Scientist: The target is integration host factor subunit alpha: MSEKTLTRMDLSEAVFREVGLSRNESAQLVETVLQHMSDALVRGETVKISSFGTFSVRDKTSRMGRNPKTGEEVPISPRRVLSFRPSHLMKDRVAERNAK

The starting binder is a nanobody: QVQLVESGGGVVQPGRSLRLSCAASGSVSSILMMGWYRQAPGKQRELVASILPRNGGTNYADSVKGRFTISRDNSKNTMYLQMNSLKPEDTAVYYCYAIALRSGSTLDIELYKYWGQGTQVTVSS

Predicted starting complex, target first:
Amino acid sequence: MSEKTLTRMDLSEAVFREVGLSRNESAQLVETVLQHMSDALVRGETVKISSFGTFSVRDKTSRMGRNPKTGEEVPISPRRVLSFRPSHLMKDRVAERNAK
Amino acid sequence: QVQLVESGGGVVQPGRSLRLSCAASGSVSSILMMGWYRQAPGKQRELVASILPRNGGTNYADSVKGRFTISRDNSKNTMYLQMNSLKPEDTAVYYCYAIALRSGSTLDIELYKYWGQGTQVTVSS
């Protein structure tokens, strides 16, 4: 298990340090960016973040699925699925582990 | 791109009011945050107030709370700063700023900060 979970507060602190906004402005900006991303995904649009990754939404149609524990077939209703595909750069950085 | 033009500055006596305007043009739908900074002679630029176009959320420096009100008219893409009970300490150049997403054919989260040219506010007897 990693040491910590990165939170919105941690992102807000980073914005404060790097962008020169006040702490309250930084928190509000983080919230607004996340809401813009959420709104786009709800509309079915793709959210691409350069050198980080791409969030996308796809529709799954009705089909018969299988219970992985029992093997029994069950109906699966249509739903929308959110997925994230890391960029090549992100995958490489994660694979290298954070050196001291 | 976003362009910002301030107006409404001037010379007033203590206790009086002024209203600053900041008209935004260009890619205005990409604006996530707008606000005002001020810079007095010999001092660093400091936040006065900010507003989020999406939900109207506001932020104020402690030194102006209760005296200044920021607002926005979405139909005119114009932000306002109502400055009441002005004090000599409020004397500064006031700068409008905006933080906006880069516009383009795909949603790509890059943020740019834009500044106006500034408008002088002088509060003196």
């Amino acid at each position: 298990m990693s040491e910590k979970t990165l939170t919105r507060m941690d992102l807000s602190e980073a914005v404060f340090r790097e962008v020169g906004l006040s702490r309250n402005e930084s928190a509000q900006l983080v919230e607004t960016v996340l809401q813009h991303m959420s709104d786009a995904l709800v509309r079915g649009e793709t959210v691409k973040i350069s050198s980080f990754g791409t969030f996308s939404v796809r529709d799954k149609t009705s089909r018969m699925g299988r219970n992985p524990k029992t093997g029994e077939e069950v109906p699966i209703s249509p739903r929308r699925v959110l997925s994230f595909r890391p960029s090549h750069l992100m995958k490489d950085r994660v694979a290298e582990r954070n050196a001291k | 791109q976003v362009q910002l033009v301030e107006s409404g500055g001037g010379v007033v006596q203590p206790g009086r009011s002024l209203r600053l305007s900041c008209a935004a043009s260009g890619s205005v739908s990409s604006i996530l945050m707008m606000g005002w900074y001020r810079q007095a002679p010999g001092k660093q630029r400091e936040l006065v107030a900010s507003i989020l176009p999406r939900n109207g959320g506001t932020n104020y420096a402690d030194s102006v709370k209760g005296r200044f009100t920021i607002s926005r008219d979405n139909s005119k893409n114009t932000m306002y700063l109502q400055m009441n009970s002005l004090k000599p300490e409020d004397t500064a150049v006031y700068y409008c700023y905006a933080i906006a997403l880069r516009s383009g054919s795909t949603l790509d989260i890059e943020l740019y900060k834009y500044w106006g040219q500034g408008t002088q506010v002088t509060v003196s007897s």

Where do they meet?

Colleague: Along a helical stretch of the target, from about Val19 to Asp39, and at the strand carrying Lys48 and Ile49. All structures and effects here are computed, with no laboratory measurement behind them. Numbering runs sequentially along each chain, without an antibody scheme.

Scientist: The first variant has arginine in place of Tyr97, asparagine in place of Ser105 and phenylalanine in place of Lys113, all in CDR3. What changes?

Colleague: Tyr97 touches the target's Leu21 and hydrogen-bonds to Glu25, Lys113 bonds to the backbone of Val19, and Ser105 has no steady partner. Together the mutations are expected to enhance affinity, making this the baseline. Arg97 forms a salt bridge with Glu25, Phe113 rests against Val19, and Asn105 stays free, while the binder's Leu32 and Tyr37 each lose a contact. The charge pair and the nonpolar contact could both help, but their shares can't be separated.

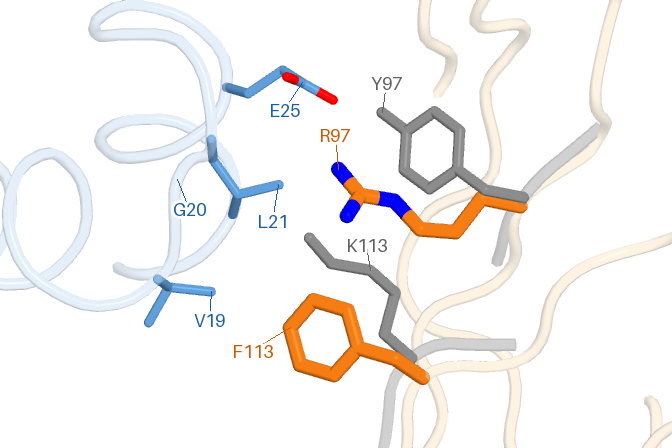
Arginine in place of Tyr97 and phenylalanine in place of Lys113, with old side chains gray, new ones orange, and the target's Val19, Gly20, Leu21 and Glu25 blue. Only one of the repeated predictions is pictured each time, with dashes for its possible hydrogen bonds; the text goes by what most predictions agree on, which may be fewer bonds.

Scientist: What about glutamate in place of Leu107, in CDR3?

Colleague: Leu107 only brushes the target's Thr46 and Lys48. Glutamate is expected to reduce affinity, and the complex can't be modelled reliably. An acid might seem to suit the nearby lysine, so those light contacts don't explain the loss.

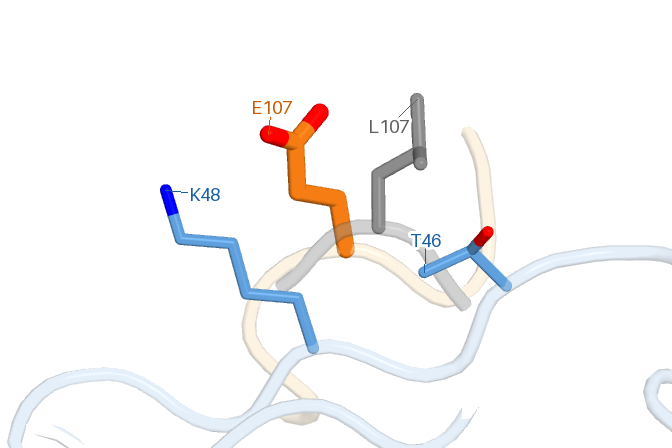
Glutamate in place of Leu107, with the target's Thr46 and Lys48.

Scientist: And arginine in place of Leu32, in CDR1?

Colleague: That leucine lies against Thr32 and His36 on the target helix. A large reduction in affinity is expected, with no dependable binding geometry. A long, charged side chain probably fits poorly where a compact nonpolar one sits.

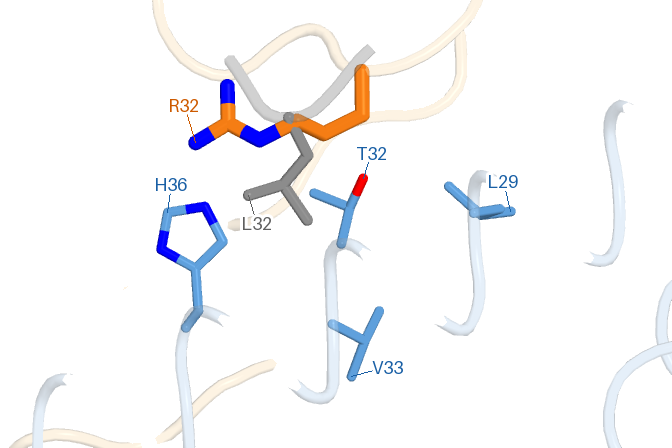
Arginine in place of Leu32, with the target's Leu29, Thr32, Val33 and His36.

Scientist: Suppose it is phenylalanine in place of Leu32.

Colleague: Facing the same target residues, Thr32 and His36, it too is expected to reduce affinity sharply, and its placement is uncertain. Being hydrophobic is evidently not enough. Both replacements are larger than leucine, which suggests limited room.

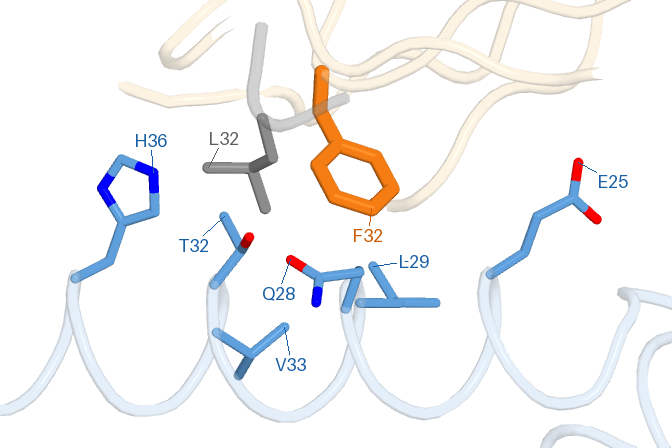
Phenylalanine in place of Leu32, with target residues including Leu29, Thr32 and His36.

Scientist: How does tyrosine in place of Leu111 fare?

Colleague: This CDR3 leucine nestles against the target's Leu29 and Val33. Tyrosine is expected to reduce affinity greatly, and no trustworthy arrangement emerges. Its ring and hydroxyl may be too bulky and polar for that aliphatic patch.

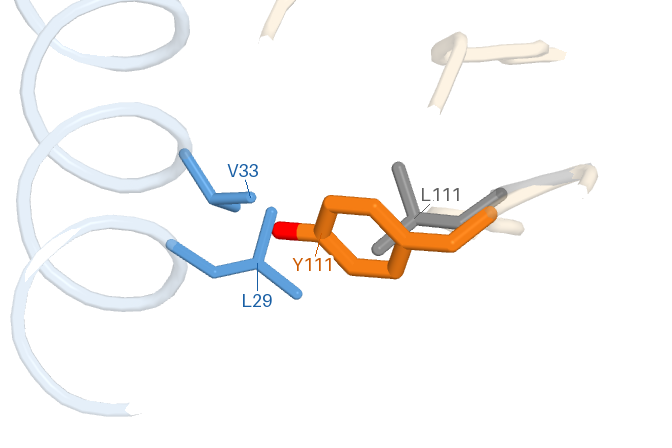
Tyrosine in place of Leu111, laid onto the baseline's pose, with the target's Leu29 and Val33.

Scientist: What happens with leucine in place of Arg97?

Colleague: Arg97 holds the salt bridge to the target's Glu25. Expected affinity falls steeply, and the docking becomes unreliable. Leucine can offer the carboxylate neither a charge nor a hydrogen bond, whereas even the original tyrosine supplies the latter.

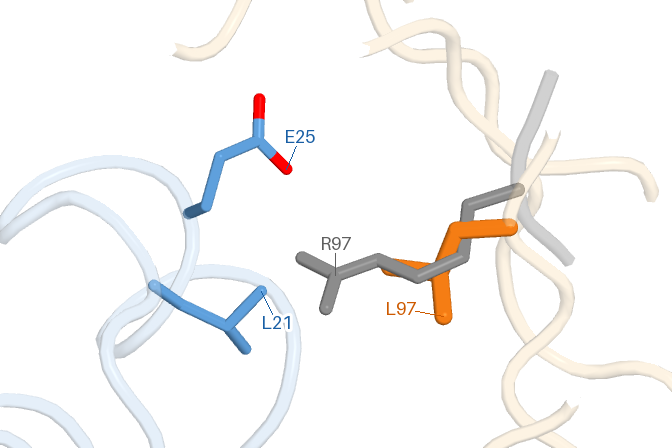
Leucine in place of Arg97, with the target's Leu21 and Glu25.

Scientist: Take alanine in place of Ile99, also in CDR3.

Colleague: Ile99 contacts two target leucines, Leu21 and Leu29. The mutation is expected to reduce affinity severely and leaves the binding mode unresolved. A lone methyl group probably can't fill the space between them.

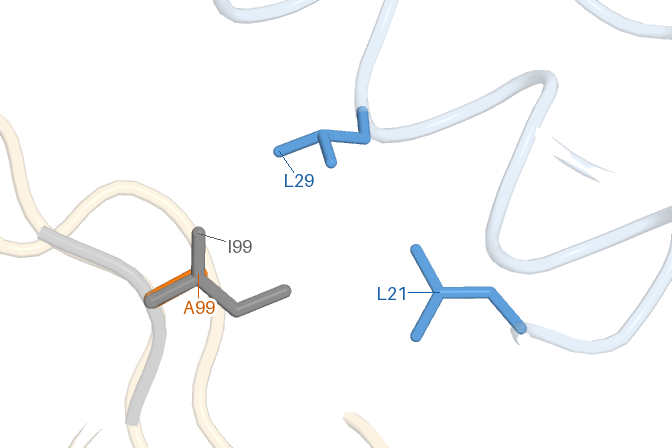
Alanine in place of Ile99, with the target's Leu21 and Leu29.

Scientist: Another variant combines leucine in place of Met33, glutamine in place of Thr58 and aspartate in place of Leu107.

Colleague: Met33, in CDR1, leans on the target's Glu25 and Gln28. Thr58, in CDR2, grazes Gln28, and Leu107 grazes Thr46 and Lys48. The combination is expected to reduce affinity substantially, with no credible model of the complex. The aspartate recalls the unfavorable glutamate at that position, but any of the three could be responsible.

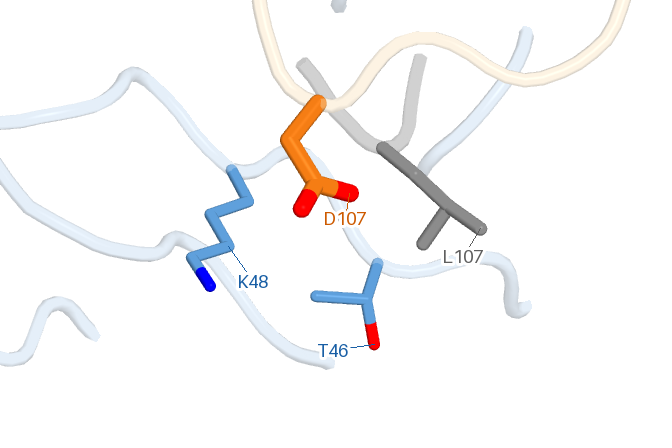
Aspartate in place of Leu107, with the target's Thr46 and Lys48.

Scientist: What does aspartate in place of Ser50 do?

Colleague: Ser50, in CDR2, sits against the target's Glu25. Here the expectation is a major reduction in affinity, without a well-defined pose. Putting one carboxylate beside another likely causes repulsion, and may disturb the salt bridge from the binder's Arg97.

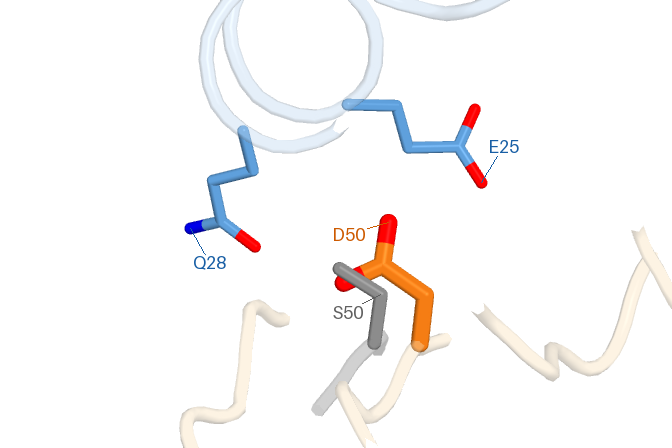
Aspartate in place of Ser50, with the target's Glu25 and Gln28.

Scientist: And lysine in place of Arg97?

Colleague: The arginine's partner is again the target's Glu25. Lysine is expected to reduce affinity, though less than leucine does, and it keeps the salt bridge. Charge alone therefore seems insufficient. Arginine's longer reach and broad guanidinium group may engage the carboxylate better.

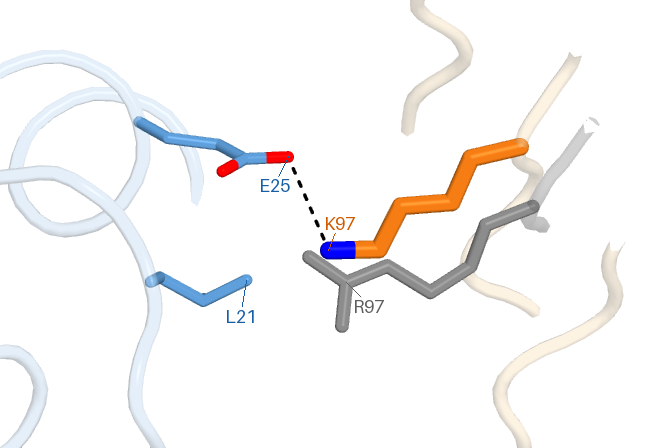
Lysine in place of Arg97, with the target's Leu21 and Glu25.

Scientist: How about valine in place of Arg97?

Colleague: It replaces that same partner of the target's Glu25 and is expected to reduce affinity drastically. The nanobody can't be positioned with confidence. As with leucine, the likely cost is an acidic group left facing a nonpolar side chain.

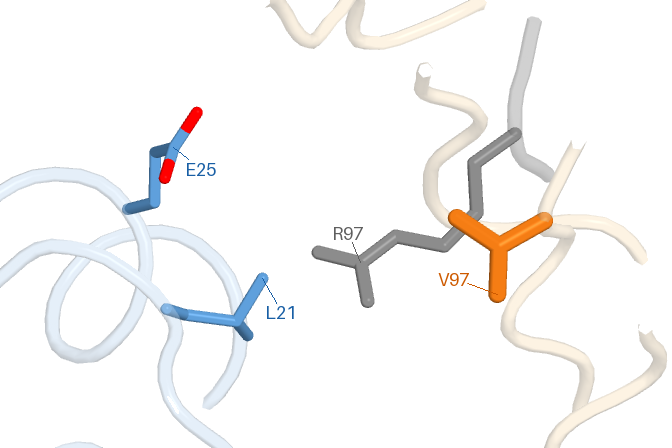
Valine in place of Arg97, with the target's Leu21 and Glu25.

Scientist: What follows from arginine in place of Asp108, in CDR3?

Colleague: Asp108 makes only glancing contact with the target's Lys48, Ile49 and Ser50. Arginine is expected to enhance affinity and joins the baseline. It lies along Lys48 despite their like charges, so simple electrostatics doesn't explain the gain. Elsewhere, the binder's Leu52 reaches the target's Thr32, Leu107 reaches Met37, and Ile109 gains the Val33 contact that Leu111 loses. Better overall packing may outweigh the repulsion.

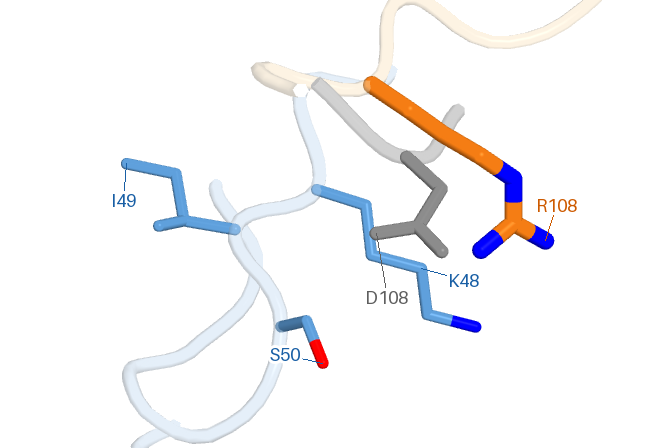
Arginine in place of Asp108, with the target's Lys48, Ile49 and Ser50.

Scientist: Consider isoleucine in place of Ser30, in CDR1.

Colleague: Ser30 has no lasting contact with the target. With isoleucine, enhanced affinity is expected, and the mutation is carried forward. Ile30 meets the target's His36, as does the binder's Arg54, and Leu32 regains the target's Leu29. The binder's Ser50 loses a hydrogen bond to Gln28, and Ile109 leaves Val33. Covering more of the histidine ring with nonpolar surface plausibly accounts for the gain.

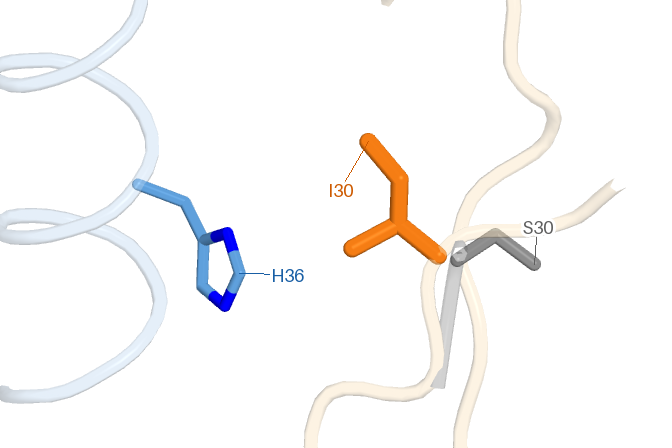
Isoleucine in place of Ser30, with the target's His36.

Scientist: What about threonine in place of the binder's Ser50?

Colleague: In this baseline, the serine just skims the target's Glu25 and Gln28. Affinity is expected to stay about the same, so serine remains. Threonine touches Glu25 and hydrogen-bonds to Gln28, but the binder's Ile99 loses contact with Leu21. These changes may cancel out.

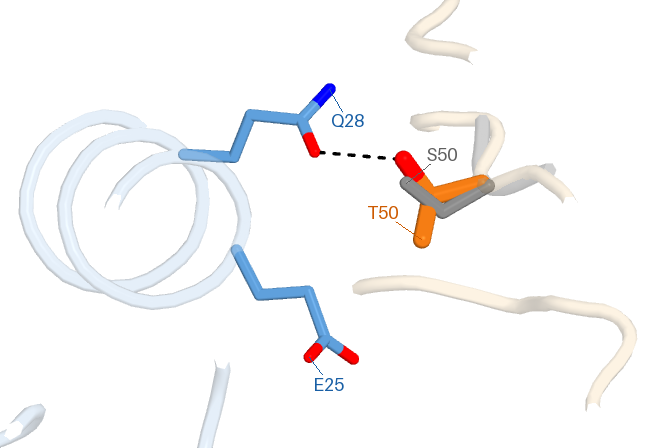
Threonine in place of Ser50, with the target's Glu25 and Gln28.

Scientist: And glycine in place of that Ser50?

Colleague: Starting from the same light contacts with Glu25 and Gln28, glycine is expected to reduce affinity by a wide margin. It has no steady target contact, and the nanobody shifts. The binder's Met33 trades Glu25 and Gln28 for Leu21, Leu32 leaves His36, and Tyr37 and Leu52 find new partners. A small, neutral hydroxyl side chain may help maintain the local shape, which would fit the results for threonine and aspartate too.

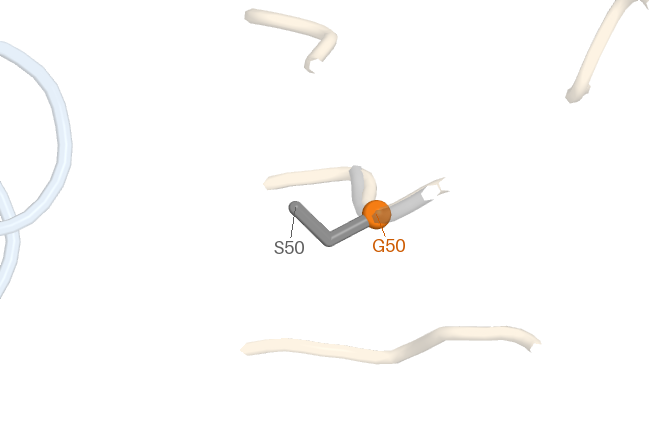
Glycine in place of Ser50, with the baseline laid onto the variant's pose and no target residue near enough to draw.

Scientist: What comes of proline in place of Thr106?

Colleague: This CDR3 threonine rests on the target's Thr46. Proline is expected to enhance affinity and enters the baseline. It keeps that contact, while the neighboring Asn105 now touches the target's Glu45 and hydrogen-bonds to the backbone of Thr46. The binder's Leu111 recovers Val33, though Leu107 loses Val47. Proline's restricted backbone may hold the loop in a shape suited to the target strand.

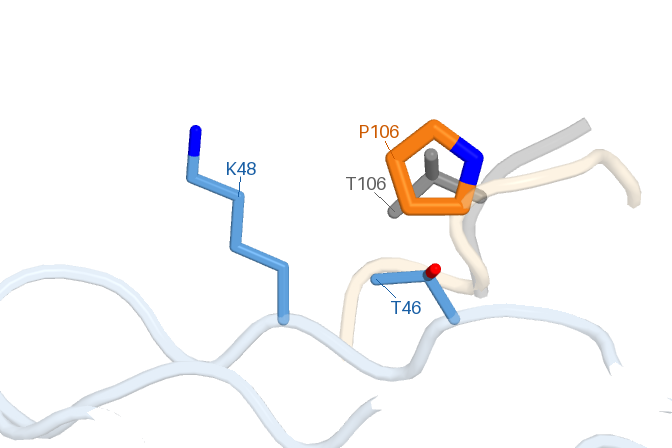
Proline in place of Thr106, with the target's Thr46 and Lys48.

Scientist: And threonine in place of Ile109, in the same loop?

Colleague: Ile109 fits against the target's Met37, Val47 and Ile49, and shares a backbone hydrogen bond with Lys48. Threonine is expected to reduce affinity heavily, leaving the pose in doubt. Although similarly branched, it is smaller and would probably put a hydroxyl into a hydrophobic cluster.

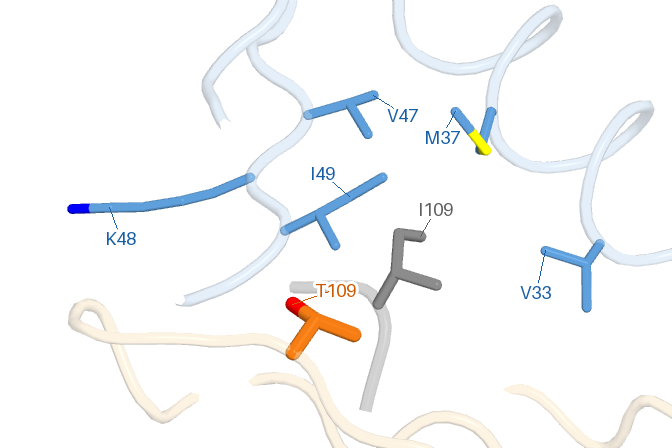
Threonine in place of Ile109, laid onto the baseline's pose, with the target's Val33, Met37, Val47, Lys48 and Ile49.

Scientist: Which design comes out best overall?

Colleague: The one carrying Ile30, Arg97, Asn105, Pro106, Arg108 and Phe113. It has a confidently modelled interface and is expected to have much higher affinity than the start. Its sequence is: QVQLVESGGGVVQPGRSLRLSCAASGSVSIILMMGWYRQAPGKQRELVASILPRNGGTNYADSVKGRFTISRDNSKNTMYLQMNSLKPEDTAVYYCRAIALRSGNPLRIELYFYWGQGTQVTVSS

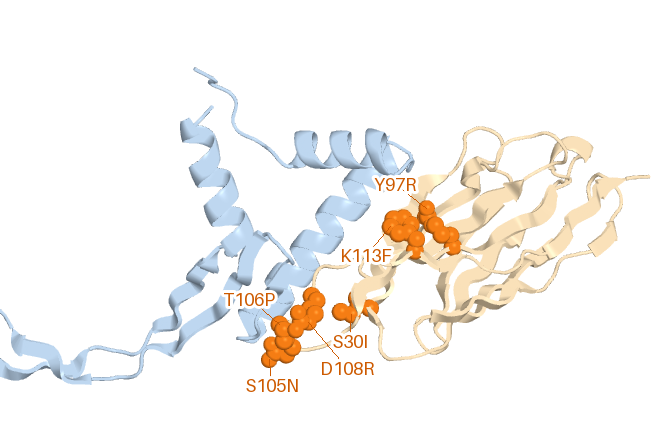
The whole final complex, with the target pale blue, the binder pale orange, and side chains that differ from the start as orange spheres.

Scientist: So what does this target want from a binder?

Colleague: The predictions favor well-fitted aliphatic side chains: the binder's Leu32, Ile99 and Leu111 around the target's Leu29, Ile109 against Met37, Val47 and Ile49, and Ile30 on His36. For the target's Glu25, they favor arginine at binder position 97, with serine or threonine at 50. Along the target strand, they favor Pro106, Leu107 and Arg108, in a loop that makes backbone hydrogen bonds to Thr46 and Lys48. The binder's Arg54 pairs with Asp39 and Phe113 covers Val19, though neither is tested alone.

They argue against larger side chains at binder positions 32 and 111, alanine at 99 and threonine at 109. They also disfavor acids at 50 and 107, glycine at 50, and lysine or especially aliphatic residues at 97.